The site on the acyl-coenzyme A thioesterase THEM4 posed an awkward chemical problem: it consisted mostly of loops rich in charged and polar side chains. Water already serves such groups well, so a binder must compensate for whatever hydration it strips away.

Target sequence: MVLKMEKKALQDKSPEIISNCWGCGRNNEDGLQIKSYWEGNEAICTWKPQKYHLAFPGILNGGIIATIIDCHCLSTANTTYLKAKGIETNEIGQESFITGSLFVKYLKPTPVDKPITLRAKVKETKGRKITVTCDLYSRKKLCATGEVVAIKITP

Starting antibody Fv: VH: QVQLVQSGAEVKKPGASVKVSCKASGYTFTEHKMNWVRQAPRQGLEWMGMIYPNEGSTRYAQKFKDRVTMTRDTSTSTVYMELSSLRSEDTAVYYCARDRIITSSSVIDYWGQGTLVTVSS VL: DIVMTQTPLSLSVTPGQPASISCRSSESLENSNGNNQLYWYLHKPGQPPQLLIYLASNRASGVPDRFSGSGSGTDFTLKISRVEAEDVGVYYCMQRLRGYATFGGGTKVEIK

Computed backbone of the complex, before any changes:
Amino acid sequence: MVLKMEKKALQDKSPEIISNCWGCGRNNEDGLQIKSYWEGNEAICTWKPQKYHLAFPGILNGGIIATIIDCHCLSTANTTYLKAKGIETNEIGQESFITGSLFVKYLKPTPVDKPITLRAKVKETKGRKITVTCDLYSRKKLCATGEVVAIKITP
Amino acid sequence: QVQLVQSGAEVKKPGASVKVSCKASGYTFTEHKMNWVRQAPRQGLEWMGMIYPNEGSTRYAQKFKDRVTMTRDTSTSTVYMELSSLRSEDTAVYYCARDRIITSSSVIDYWGQGTLVTVSS
Amino acid sequence: DIVMTQTPLSLSVTPGQPASISCRSSESLENSNGNNQLYWYLHKPGQPPQLLIYLASNRASGVPDRFSGSGSGTDFTLKISRVEAEDVGVYYCMQRLRGYATFGGGTKVEIK
């Protein structure tokens, strides 16, 4: 309906096989359900933690940070692949990627009561592998960085 | 065209159970969650819960969680809602209603025709 | 459970005049993506409920522009700029946070 006029998140178009992912699955009501949007040459995700996402009092759990970086970077890789193939669609896609490696560096404590913003860019594409880098911000401060090697699953 | 066809009206005695069916057609059954909503006479809409037909996972409103069971049969594209220990206040029209996913949420886009369940002595 | 409180319980409106319906939730409906999980439905007798507004302020397809939704957090409003005869029915707000749902008590809109 009105959804054809609305900008869809990258995860809204993800394949059904990953639609229950704990990090980004659109159908997983117990998950984090992050939403990423393409802006220029990068992907952006803004996400507000809930109080129960803590590690220490007031501090966002580092495992959740890793999960969000992982899923955001995989979505970035998938979108880059589709753009390189000239594929534009608002429909559920059939292409997916899995994590080959995930590297996270924690630079500053991330408050659990403030939104986070992730910015991801493709670093390199080689065959089925797409390397994506990601910066995670809270209160305009760089709190974590990540690098993900995404591997395309052959249908 | 999407269609949700529910089983017929039922009359039950207090203490019994009722099981209402909802057969879906016109879409990929396992891709959409299904809600159950009821409306008692002269009352508002009341959400009872939902089921995701892919895995059969469910969420129930707190009021009903001890008395409601929602199941599905993917081979017949049918969802079921069973309400046990019926009381006179459970007299209502029961609807199945399909979800459609939108950005970070879902919206109910199609409703069944409704099933009247009457609980009386 | 998130409680949804609608006011008023009923409205009797002269055709062509505005109407305003309030919905208040017991907790913020803003999810982790910044979206308010608040929906407005119109239920006419003999018909299924019809979606009017999703995510607090977005009109569903085919809904006339005289309907508008606003608000955030815990306070939401549905406005009808000029009520027409076809707008008669019971209006419900509904929250959809964390995969659960709760309807407001409903507001009956009638024409004088």

Every structure and ranking here reflects a computer's prediction of the interface, and none was measured in a lab. The prefixes H: and L: mark the binder's heavy and light chains, target residues have no prefix, and numbering runs sequentially along each chain.

In the starting design, H:K33 and H:R59 formed salt bridges with E29 and D30, while L:S32 and L:N33 hydrogen-bonded to the target's backbone. Each candidate was built on the running best and compared with it.

## Candidate 1: H:E55D

The swap H:E55D in CDR-H2 ranked about the same and was not kept. Both glutamate and the shorter aspartate hydrogen-bonded to N20, suggesting that this contact tolerated some variation in reach.

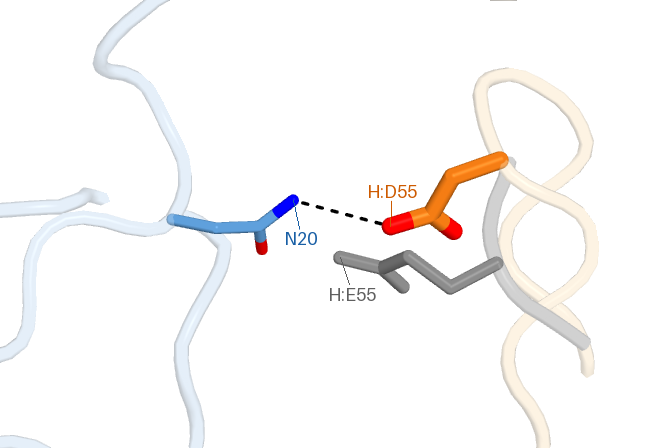
H:E55D beside N20, with the old side chain in gray, the new one in orange and the target's residues in blue. Throughout, dashed lines are the polar contacts of just the one model drawn; only those that persist from model to model count as bonds in the text.

## Candidate 2: H:E31Y

H:E31Y in CDR-H1 ranked lower. The glutamate had rested against E16, another negative charge, so a neutral ring might have offered relief. Instead, the complex could no longer be modelled reliably, a result the old contacts did not explain.

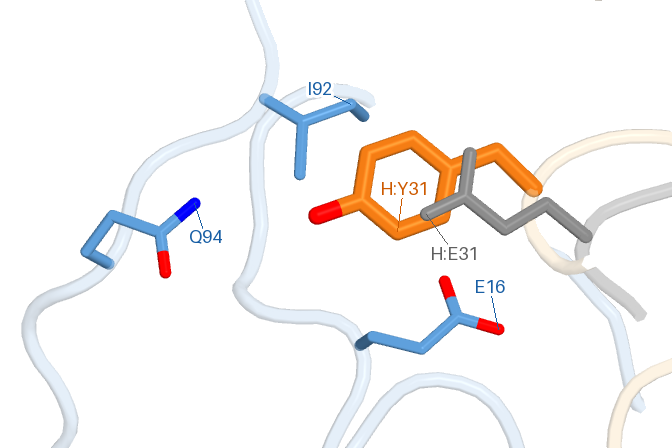
H:E31Y with target residues E16, I92 and Q94.

## Candidate 3: L:A60F

L:A60F in CDR-L2 left the ranking essentially unchanged and was set aside. Alanine had grazed V2, and phenylalanine found no lasting partner. The binder shifted, losing the contacts of L:Y54 with L3 and L:S61 with V2, along with a backbone hydrogen bond from L:G99 to E29. These appeared dispensable in this design.

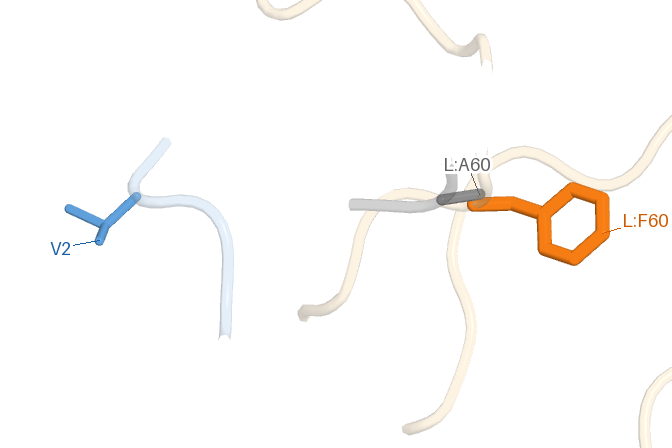
L:A60F with target residue V2.

## Candidate 4: H:R100L/H:S104R

The calculation disfavored the CDR-H3 pair H:R100L/H:S104R. H:R100 had lain against L3, while H:S104 had brushed D12 and K35. Afterward, the binder's placement was uncertain. An arginine near K35 may have brought repulsion, but neither swap was tested alone.

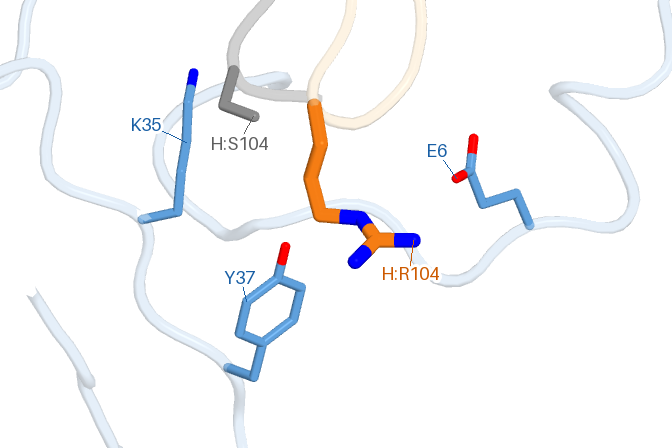
H:S104R, laid onto the earlier design's pose, with E6, K35 and Y37.

## Candidate 5: L:S32N

L:S32N in CDR-L1 ranked far worse. Serine had nestled against W47 and hydrogen-bonded to Q50 and the backbone of K48, while its own backbone also paired with that of K48. With asparagine, no dependable arrangement emerged. The larger amide probably could not reproduce the close geometry of a small hydroxyl.

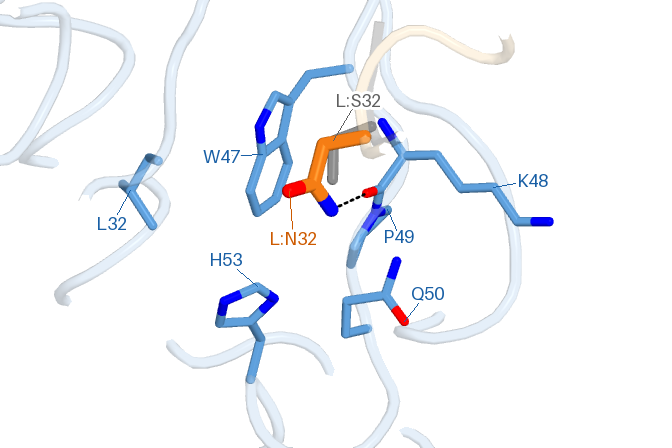
L:S32N among target residues including W47, K48 and Q50.

## Candidate 6: H:R59H/L:Y54M

Together, H:R59H/L:Y54M were predicted to destabilize the complex greatly. The CDR-H2 arginine had leaned on E29 and formed a salt bridge with D30, and the framework tyrosine had rested on L3. The variant could not be placed with confidence. Histidine, shorter and mostly neutral, would be a poor partner for D30, although either swap could have caused the drop.

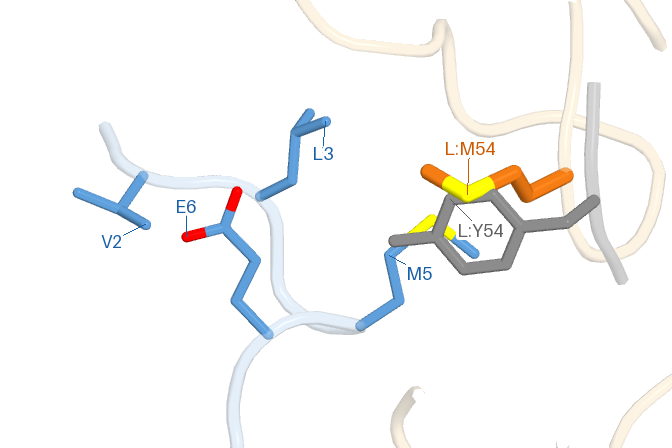
L:Y54M with target residues V2, L3, M5 and E6.

## Candidate 7: L:G99Y

With L:G99Y in CDR-L3, the design ranked far lower. Glycine had hydrogen-bonded to E29 through its backbone, whereas tyrosine left the binding geometry unresolved. Candidate 3 had lost that bond without penalty, so the likelier trouble was the ring's bulk or the loss of glycine's backbone freedom.

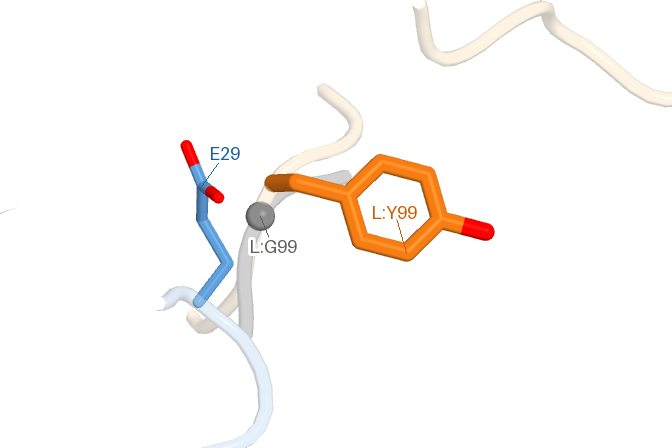
L:G99Y with target residue E29.

## Candidate 8: L:G34F

L:G34F in CDR-L1 ranked higher and replaced the starting design as the running best. Glycine had made no consistent contact, but phenylalanine settled against T46, W47, K48 and P115. Their rings and aliphatic carbons offered nonpolar surface, and covering it plausibly explained the gain. Elsewhere, L:E30 gained a salt bridge with K48, and the bond from L:G99 to E29 disappeared.

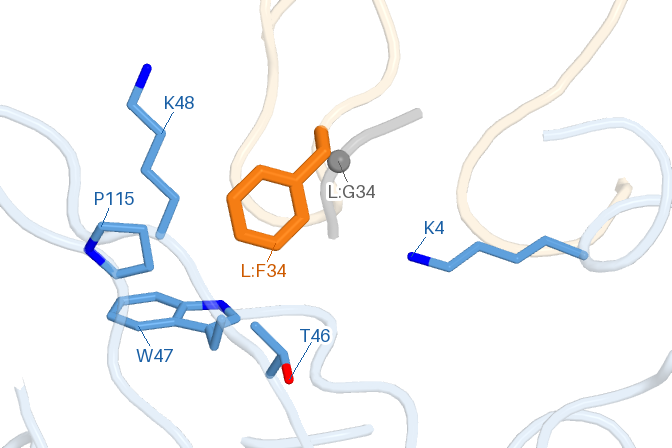
L:G34F with target residues K4, T46, W47, K48 and P115.

## Candidate 9: L:N33S

Next door, L:N33S ranked worse. Asparagine had hydrogen-bonded to the backbone of Q33 and pressed against K35. Serine only skimmed both, apparently too short to do the same work.

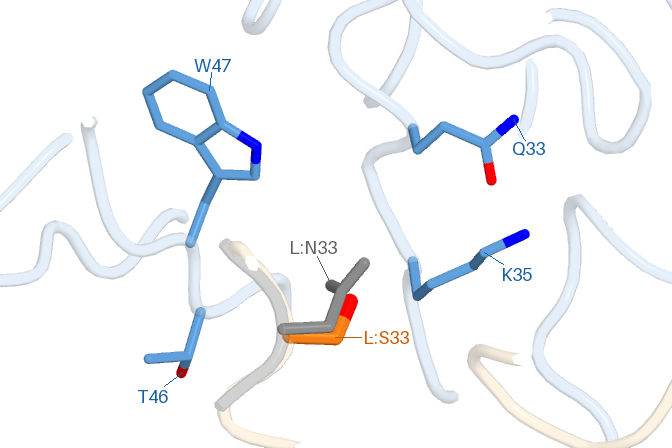
L:N33S with target residues Q33, K35, T46 and W47.

## Candidate 10: L:R98Y

L:R98Y in CDR-L3 was strongly disfavored by the calculation. Arginine had made only glancing contact with the target's E29 and Y52. Tyrosine packed against Y52, but the binder moved: H:Y52 lost its hydrogen bond and packing with N27, and H:N54 lost a hydrogen bond to E16. The local gain seemed to come at the heavy chain's expense.

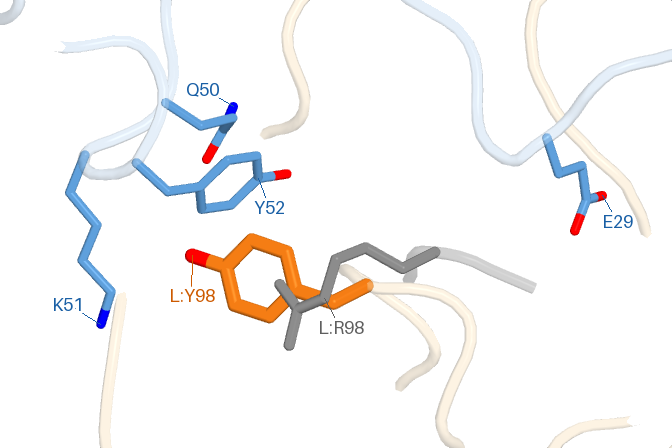
L:R98Y with target residues E29, Q50, K51 and Y52.

## Candidate 11: H:Y52D/H:I101L

H:Y52D/H:I101L ranked better, and both swaps joined L:G34F in the running best. In CDR-H2, aspartate kept a hydrogen bond to N27 but gave up tyrosine's packing there and its bond to E16. In CDR-H3, leucine sat against R26, where isoleucine had only brushed R26 and N27.

L:Y54 and L:S61 also gained hydrogen bonds to the backbones of K4 and V2, respectively, while H:D99 came close to the like charge of E29. Leucine's shape may have better suited the aliphatic stem of R26, but the credit could not be assigned to either swap.

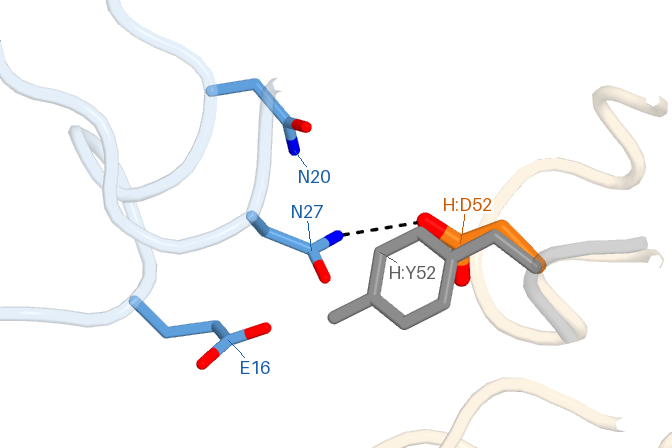
H:Y52D with target residues E16, N20 and N27.

## Candidate 12: L:Y54F

The framework swap L:Y54F ranked level with the running best and was not carried forward. Tyrosine had contacted L3 and hydrogen-bonded to the backbone of K4, while phenylalanine merely grazed E6. Bonds from H:Y110 and L:S61 to the backbones of M1 and V2 also vanished. As in candidate 3, the target's N-terminus seemed to contribute little.

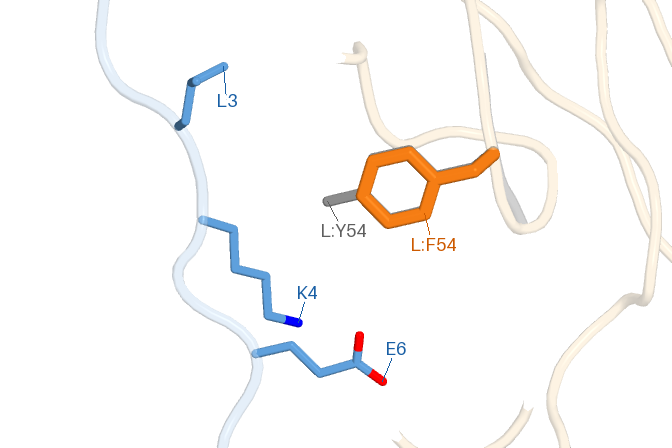
L:Y54F with target residues L3, K4 and E6.

## Candidate 13: L:S32L/L:N33E

Back in CDR-L1, L:S32L/L:N33E ranked far lower. The original pair had hydrogen-bonded to Q50 and the backbones of K48 and Q33, and their replacements yielded no trustworthy structure for the complex. Neither leucine nor charged glutamate has a side-chain hydrogen-bond donor. That plausibly mattered, though their individual effects were not separated.

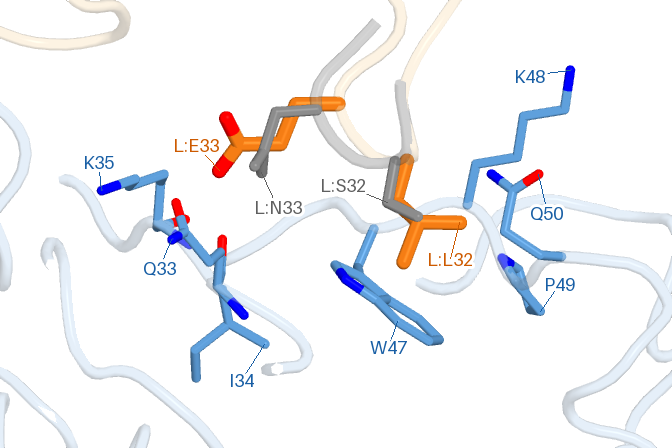
L:S32L/L:N33E, laid onto the earlier design's pose, with target residues including Q33, K35, W47, K48 and Q50.

## Candidate 14: H:K33Y

H:K33Y in CDR-H1 was predicted to destabilize the complex severely. Lysine had formed a salt bridge with E29 and a hydrogen bond to the backbone of N27. With tyrosine, the binder's position became doubtful, probably because a rigid, neutral ring could not replace a flexible cation beside this acidic loop.

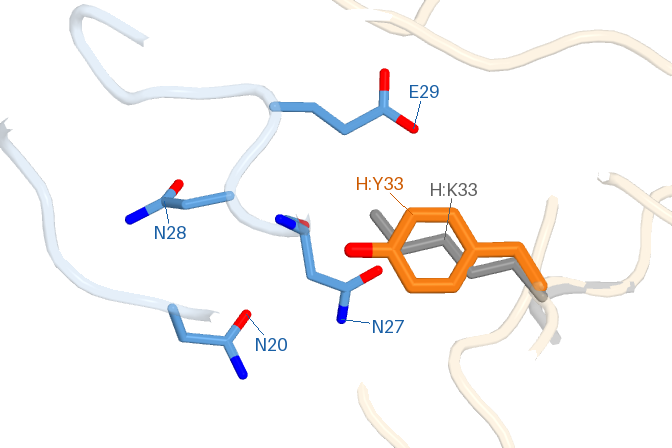
H:K33Y, laid onto the earlier design's pose, with N20, N27, N28 and E29.

## Candidate 15: H:S106W

H:S106W in CDR-H3 ranked far higher and was kept. Serine had scarcely reached E29, whereas tryptophan lay against N27 and E29 and hydrogen-bonded to the backbone of R26. An indole combines a broad face with a hydrogen-bond donor, which likely suited this polar loop.

The binder also shifted. H:K33 gained packing with N27, H:L101 reached D12, and H:E55 bonded to N20. H:D52 lost its bond to N27 and H:R100 left L3, while H:D99 no longer sat close to E29, possibly easing repulsion.

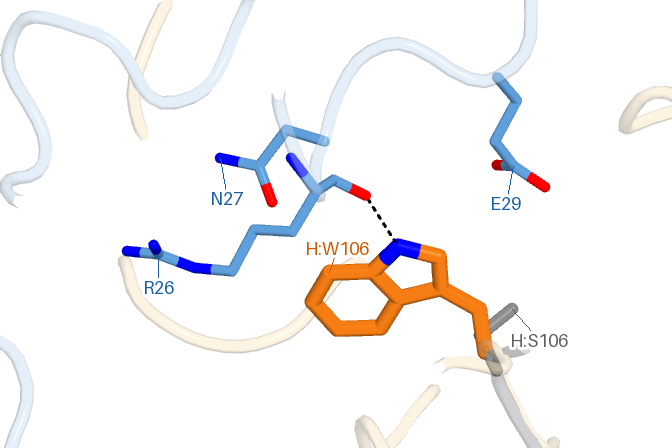
H:S106W with target residues R26, N27 and E29.

## What this target wants from a binder

Candidate 15 was the overall best. Carrying H:Y52D/H:I101L/H:S106W/L:G34F, it ranked far better than the start, and its interface was predicted with confidence.

Final sequence: VH: QVQLVQSGAEVKKPGASVKVSCKASGYTFTEHKMNWVRQAPRQGLEWMGMIDPNEGSTRYAQKFKDRVTMTRDTSTSTVYMELSSLRSEDTAVYYCARDRLITSSWVIDYWGQGTLVTVSS VL: DIVMTQTPLSLSVTPGQPASISCRSSESLENSNFNNQLYWYLHKPGQPPQLLIYLASNRASGVPDRFSGSGSGTDFTLKISRVEAEDVGVYYCMQRLRGYATFGGGTKVEIK

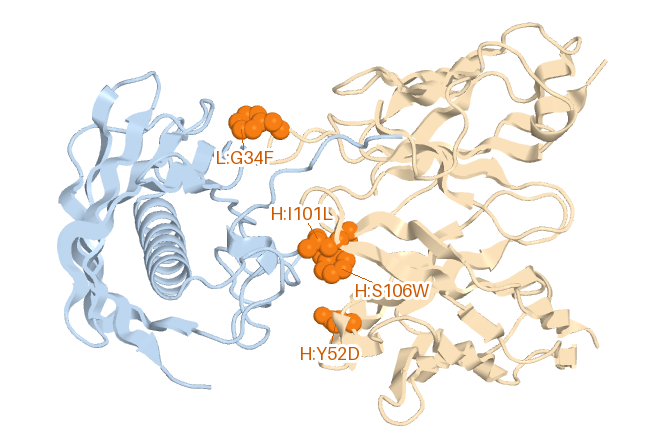
The whole final complex, with the target in pale blue, the binder in pale orange and side chains that differ from the start as orange spheres.

The predictions favored a binder anchored on two patches. At the loop from R26 to D30, they favored positive charge facing the acids, with H:K33 and L:R96 pairing with E29 and H:R59 with D30, although only H:K33 was tested alone. Tryptophan at H:106 covered the same loop, and leucine at H:101 was favored in combination with aspartate at H:52. At the patch around Q33, W47 and K48, they favored a small hydroxyl at L:32, an amide at L:33 and an aromatic ring at L:34.

The predictions disfavored disturbing those polar anchors, even with similar side chains, and placing tyrosine at H:31, H:33, L:98 or L:99. They were largely indifferent to acid length at H:55 and to the light chain's contacts with the target's N-terminus. Added bulk was favored where a small residue with little contact gave way to a ring that could lie against the target beside existing anchors.